The target is phage tail assembly protein: MTTKKLPDYLKLNEQTGHIDITLARPLNVDGANVTVLRMREPTVADQEVAVDAAGSDASREIAMFANLCEVSPDQIRKMALRDYKRLQEAFVNFTI

The starting binder is this minibinder: MITEEDRREEREIRRDLREIERKVREGKIKTKEELREEIRKLILEYGEFLVGAAISGEEEAEKFLADISKIIRRLERLVEEQKRQ

Folding the sequences together gives this model.
């Protein structure tokens, strides 16, 4: 077994490689209350864009997650902090 | 990941992984599920650092993450070996 078994709020889709993150607090995305964000697997190109972006480390991380989840950076900023930590956990699972 | 604070974080993560390994060898962590929970706690504790390392694109950060991944896979194998004994 790999380390890819995940907590209840993270679900890996082995066919597409994305992770679905269940949110503790719904997020308003363009008028819809979203309870699940889908994070696609980051590529080298995604990392290059983040490294090249201006701003703080925090702003680049938010931009990375926004891009991978196909939402805006402002929408990420409005997430409950506990849900943001779920995004961080999902991201780390792609890297180690 | 060249700051002294970054190196401290790396040392702490490696220390915590060694403690997890000790618990496996002592039989205090007996299943892959128990191991995964310990690893998850470590990821959550150091999440900001680990995300930053992964995003940075720096060679040293990539090597550290690869080392951590190898250690985790080795611990999984160790748990399975002891379970069969």

Every structure and every effect on binding described here is a computer prediction, not a measurement.

Binder I55, on helix 2, rests against target E61, M64 and F91. With I55->K, how would the binder fare against the reference (the best design so far, here the starting one)?

Prediction: Likely far worse. The mutant cannot be placed reliably on the target. Lysine probably pays heavily for burying its charge beside M64 and F91.

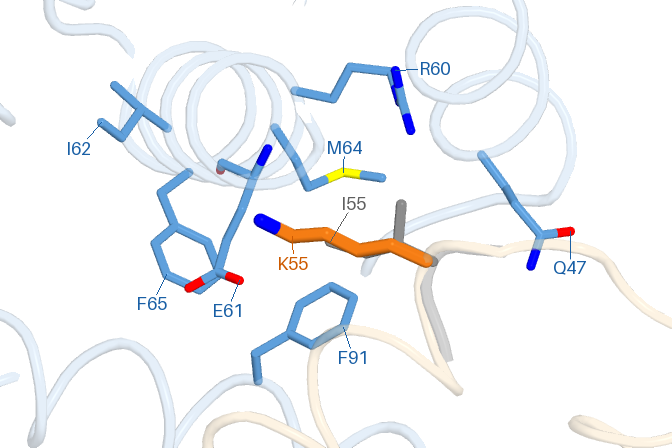
I55->K overlaid on the reference pose near target E61, M64 and F91, with the old side chain gray, the new one orange and target residues blue. These views use one predicted model apiece and draw its polar contacts as dashes; the text counts only contacts that most of the models share.

Binder E62, on helix 3, only grazes target Q47. Before E62->F goes on an order sheet, does it hurt binding?

Prediction: Yes, binding suffers. The ring finds no lasting contact, so a hydrophobic group is probably left exposed where glutamate was comfortable.

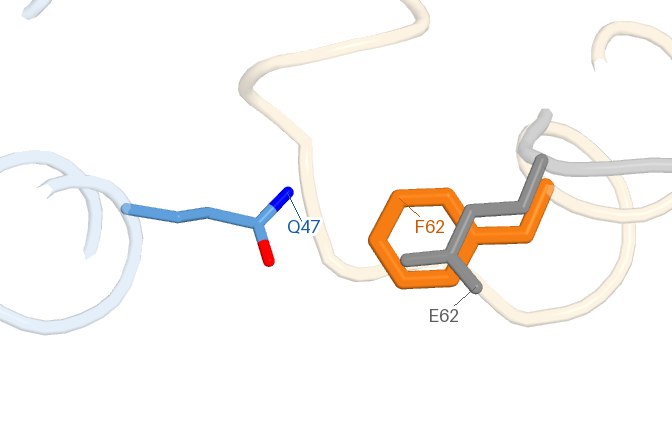
E62->F beside target Q47.

Does I55->Y, replacing the isoleucine against target E61, M64 and F91, strengthen or weaken the complex?

Prediction: It weakens it, and the binding arrangement becomes uncertain. Tyrosine's rigid ring and hydroxyl may fit poorly in a space that suits an aliphatic side chain.

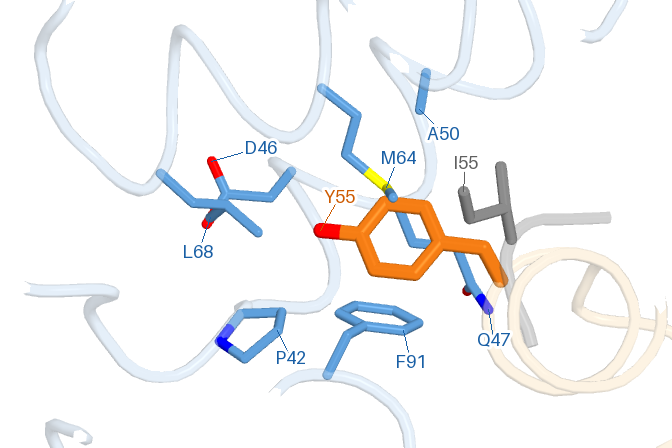
I55->Y among target Q47, A50, M64 and F91.

Binder L50 (helix 2) covers target V92, and L65 (helix 3) meets target I96. Do L50->G and L65->K together make the association less stable?

Prediction: Yes, much less stable, with no dependable pose. Two hydrophobic contacts are stripped of their leucines and glycine may loosen the helix, but neither mutation can be singled out.

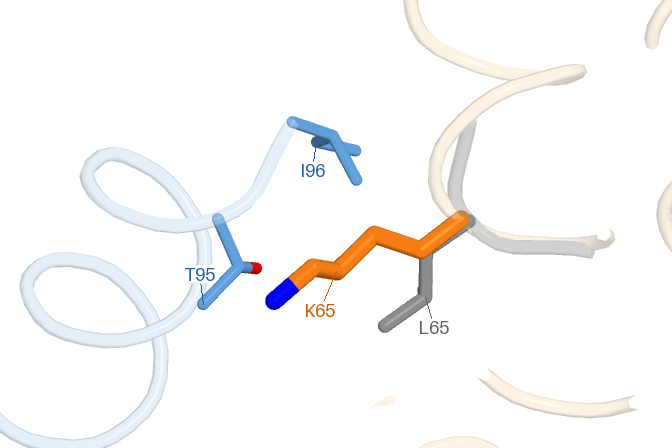
L65->K overlaid on the reference pose near target T95 and I96.

On binder helix 2, I43 lies against target E89, V92 and I96, while E48 brushes Q88. How does the mutant with I43->V and E48->V stack up against the reference?

Prediction: Behind it, and its placement is unsure. The shorter V43 may leave a gap, and valine favors helices less than glutamate; either could matter.

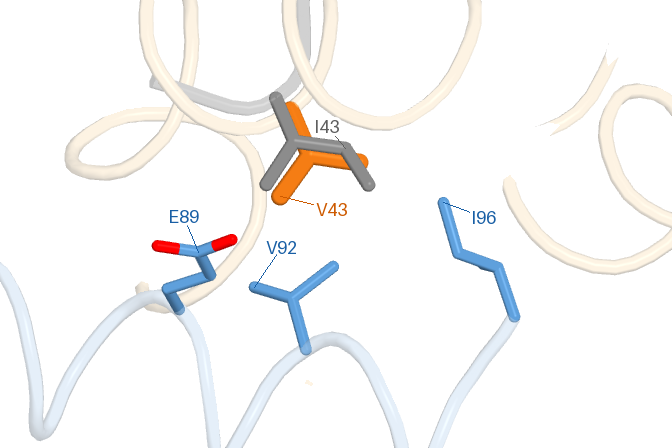
I43->V near target E89, V92 and I96.

Binder E33 (helix 2) skims target K5, and E62 skims Q47. Were the binder to carry E33->W and E62->Q, how would it fare?

Prediction: Likely worse than the reference. W33 settles against K5 and Q62 still skims Q47, but binder R40 loses target E89 and binder S69 loses target I96. Those losses may outweigh the gain, though the two mutations cannot be separated.

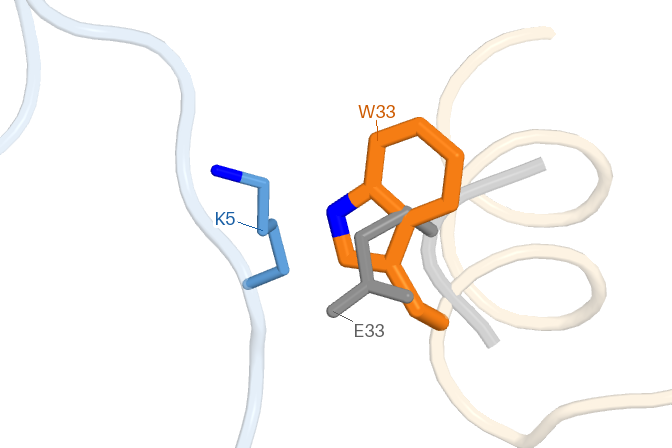
E33->W beside target K5.

Binder V51, on helix 2, nestles among target E61, F65, Q88 and F91, while E62 just reaches Q47. Would ordering V51->T with E62->Q mean giving up some binding?

Prediction: Yes, binding drops, and no clear pose emerges. Threonine keeps valine's shape but brings a hydroxyl near two aromatic rings, a plausible cost, although Q62 may contribute.

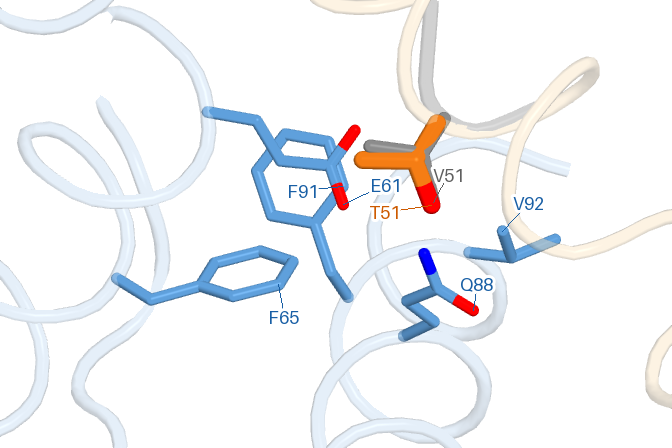
V51->T among target E61, F65, Q88 and F91.

Binder K32, on helix 2, has no regular partner on the target. Does K32->F strengthen or weaken the complex?

Prediction: Neither, so it is not kept. F32 leans on target T2, and binder R36 gains a hydrogen bond to the backbone of target K5. Contacts this close to the target's N-terminus need not add much.

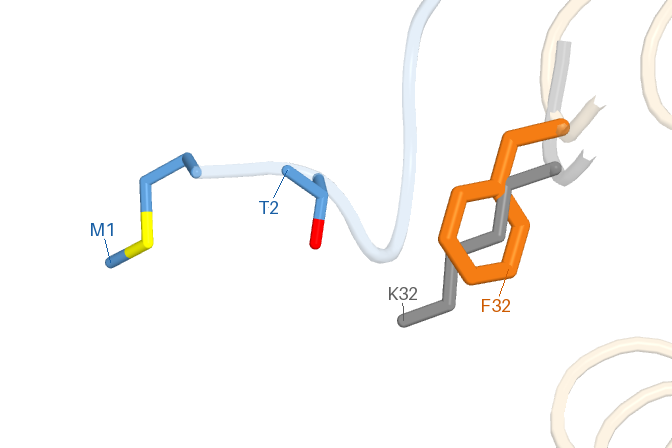
K32->F near target M1 and T2.

Binder E33 and E48 lightly contact target K5 and Q88, respectively. Do E33->D and E48->R make the association less stable?

Prediction: No, it becomes more stable, and both mutations enter the reference. D33 still grazes K5, while R48 lightly reaches target E61 and Q88. Swapping a negative charge for a positive one near E61 could help, but the credit belongs to the pair.

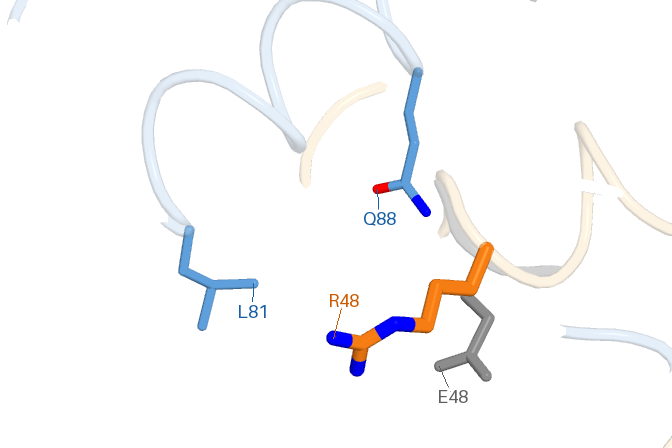
E48->R near target L81 and Q88.

Binder I43 spans target E89, V92 and I96. How does the I43->F mutant compare with the new reference?

Prediction: It falls behind. F43 keeps V92 and I96 but loses E89, suggesting that a flat ring fits here less well than branched isoleucine.

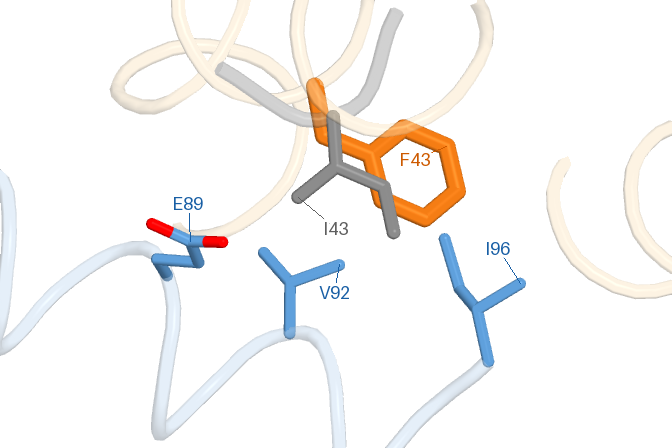
I43->F near target E89, V92 and I96.

Binder I72, on helix 3, makes glancing contact with target I96. How would a binder carrying I72->T fare?

Prediction: Likely worse than the reference. T72 has no persistent target contact. Being smaller and more polar, it probably shelters I96 less and may support the binder's core less well.

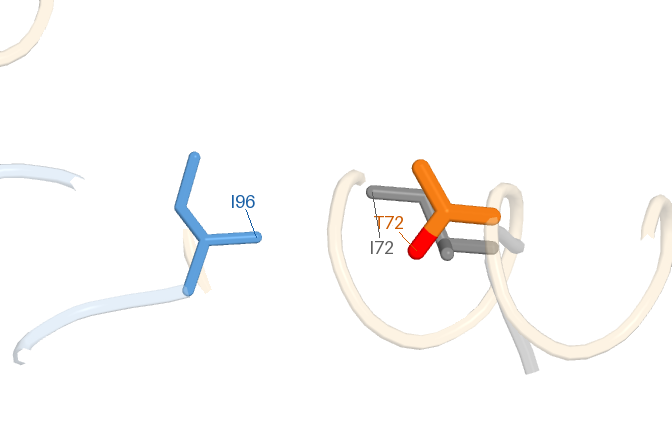
I72->T beside target I96.

Binder R48 sits just within reach of target E61 and Q88. Before anyone orders R48->I, does it hurt binding?

Prediction: Yes, severely. I48 grazes the same residues, but binder I43 loses target I96. The contacts hardly explain so large a drop; arginine's attraction to E61 may be what is missed.

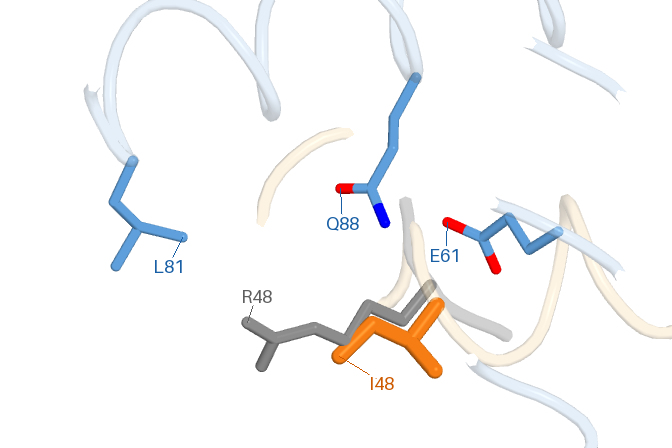
R48->I near target E61, L81 and Q88.

Does E62->H, at the binder glutamate that brushes target Q47, strengthen or weaken the complex?

Prediction: It weakens it, even though H62 forms a hydrogen bond to Q47. The contacts do not account for this, but every replacement so far removes the negative charge, which may itself be useful.

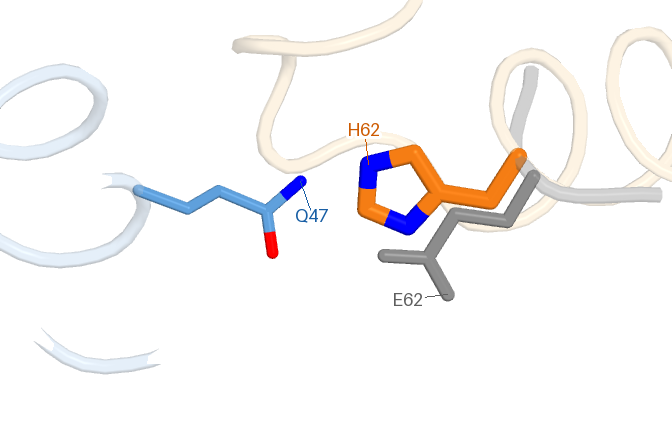
E62->H beside target Q47.

In the reference, binder R40 on helix 2 rests against target P7 and hydrogen-bonds to Y9. Does R40->Q make the association less stable?

Prediction: No, it becomes far more stable, and this mutant is the new reference. Q40 keeps P7 and hydrogen-bonds to target N93 instead, while binder L44 gains contact with target K85. The shorter, neutral amide probably lets helix 2 seat better.

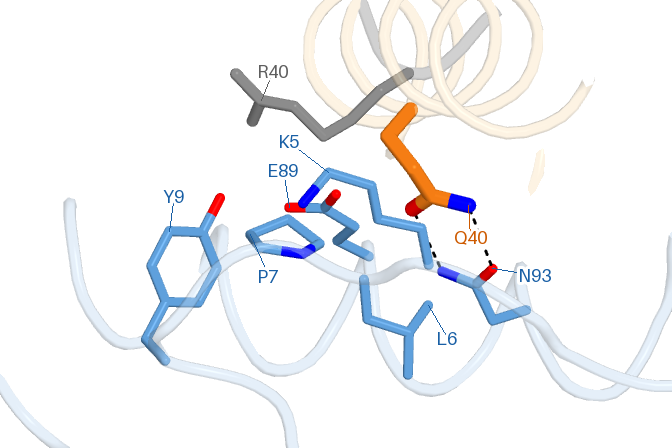
R40->Q among target P7, Y9, E89 and N93.

Binder I55 still lies against target E61, M64 and F91. How does the I55->W mutant stack up?

Prediction: Behind the reference. W55 retains M64 and F91 and reaches target D46, Q47 and A50, but loses E61. As with tyrosine, the ring seems too bulky to sit as isoleucine does.

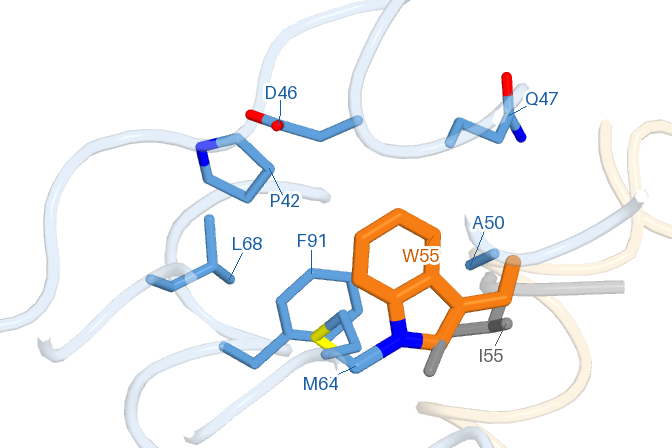
I55->W among target D46, Q47, A50, M64 and F91.

Binder Q40 contacts target P7 and N93, and I55 contacts E61, M64 and F91. Were the binder to carry Q40->R and I55->L, how would it fare?

Prediction: Likely far worse than the reference. R40 keeps P7 without the N93 hydrogen bond, and L55 loses E61. Undoing the earlier gain at position 40 is the likelier cause, though this pair alone cannot show it.

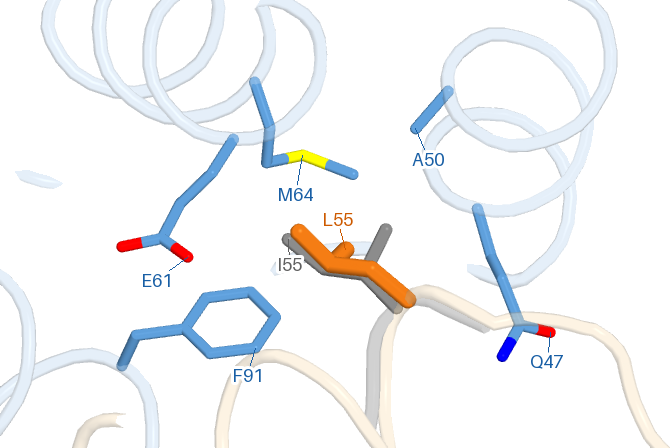
I55->L near target E61, M64 and F91.

Would ordering I55->L alone, at that same spot against target E61, M64 and F91, cost any binding?

Prediction: No, it is essentially neutral, and the reference keeps I55. L55 holds E61 and M64 but loses F91. Binder A54 and L65 lose target T95 and I96, respectively, while binder I72 and R73 engage I96. Leucine's similar size and chemistry seem to suffice, which points to Q40->R for the previous drop.

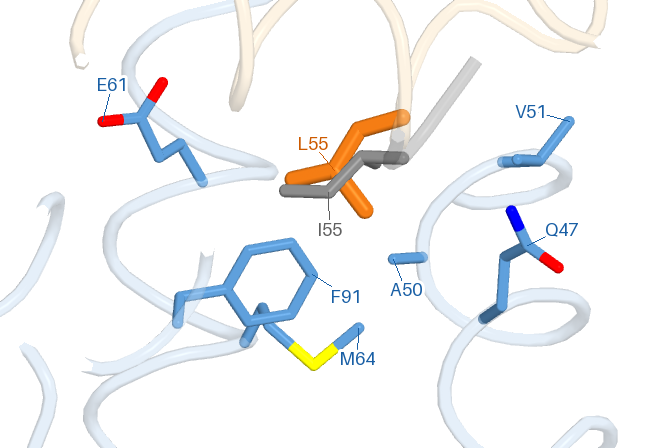
I55->L among target A50, E61, M64 and F91.

Binder R36, on helix 2, lies along target K4 and K5. Does R36->H strengthen or weaken the complex?

Prediction: It strengthens it, and the mutation is kept. H36 retains both lysines and hydrogen-bonds to the K5 backbone. Binder S69 gains contact with target I96, and binder R73 hydrogen-bonds to that residue's backbone. A mostly uncharged histidine probably also eases repulsion from the lysines.

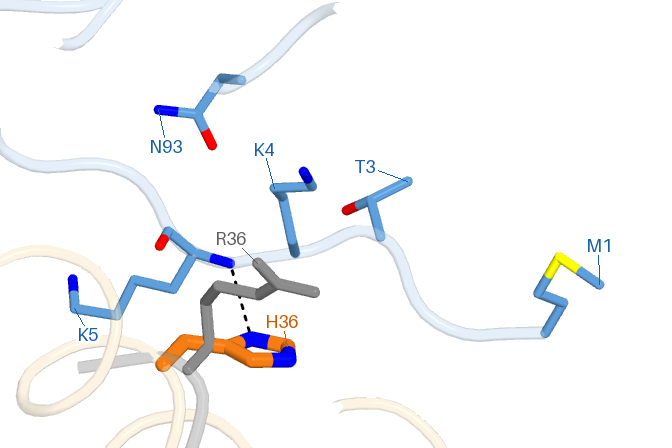
R36->H near target K4 and K5.

The best design overall carries E33->D, R36->H, R40->Q and E48->R, and is predicted to bind far better than the starting binder: MITEEDRREEREIRRDLREIERKVREGKIKTKDELHEEIQKLILEYGRFLVGAAISGEEEAEKFLADISKIIRRLERLVEEQKRQ

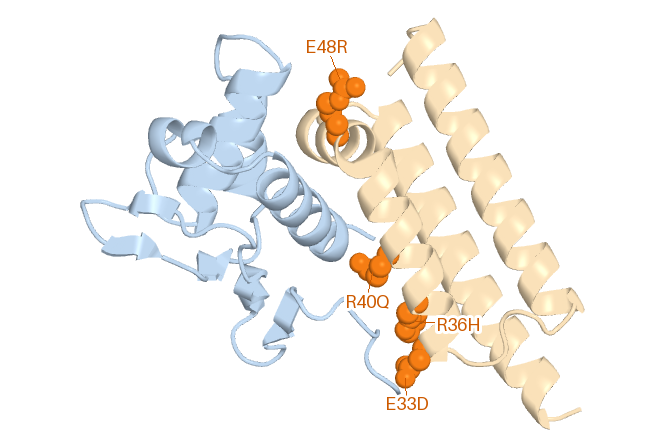
The final complex, with the target pale blue, the binder pale orange and the mutated side chains as orange spheres.

What does this target want from a binder? The predictions favor an aliphatic face on binder helix 2: I43 and L50 over target V92, V51 against target F65 and F91, and isoleucine or leucine at 55 beside target M64. Binder A54 adds a backbone hydrogen bond to target Q47, and binder L65, S69, I72 and R73 surround target I96.

Around that face, the predictions favor polar residues over the original arginines: glutamine at 40 to pair with target N93, and histidine at 36 beside target K4 and K5. They also favor arginine at 48 near target E61, introduced together with aspartate at 33, and keeping glutamate at 62.

They argue against rings at binder positions 43, 55 and 62, lysine at 55, isoleucine at 48, and shrinking the hydrophobic side chains or making them polar. An extra contact or hydrogen bond alone does not ensure better predicted binding.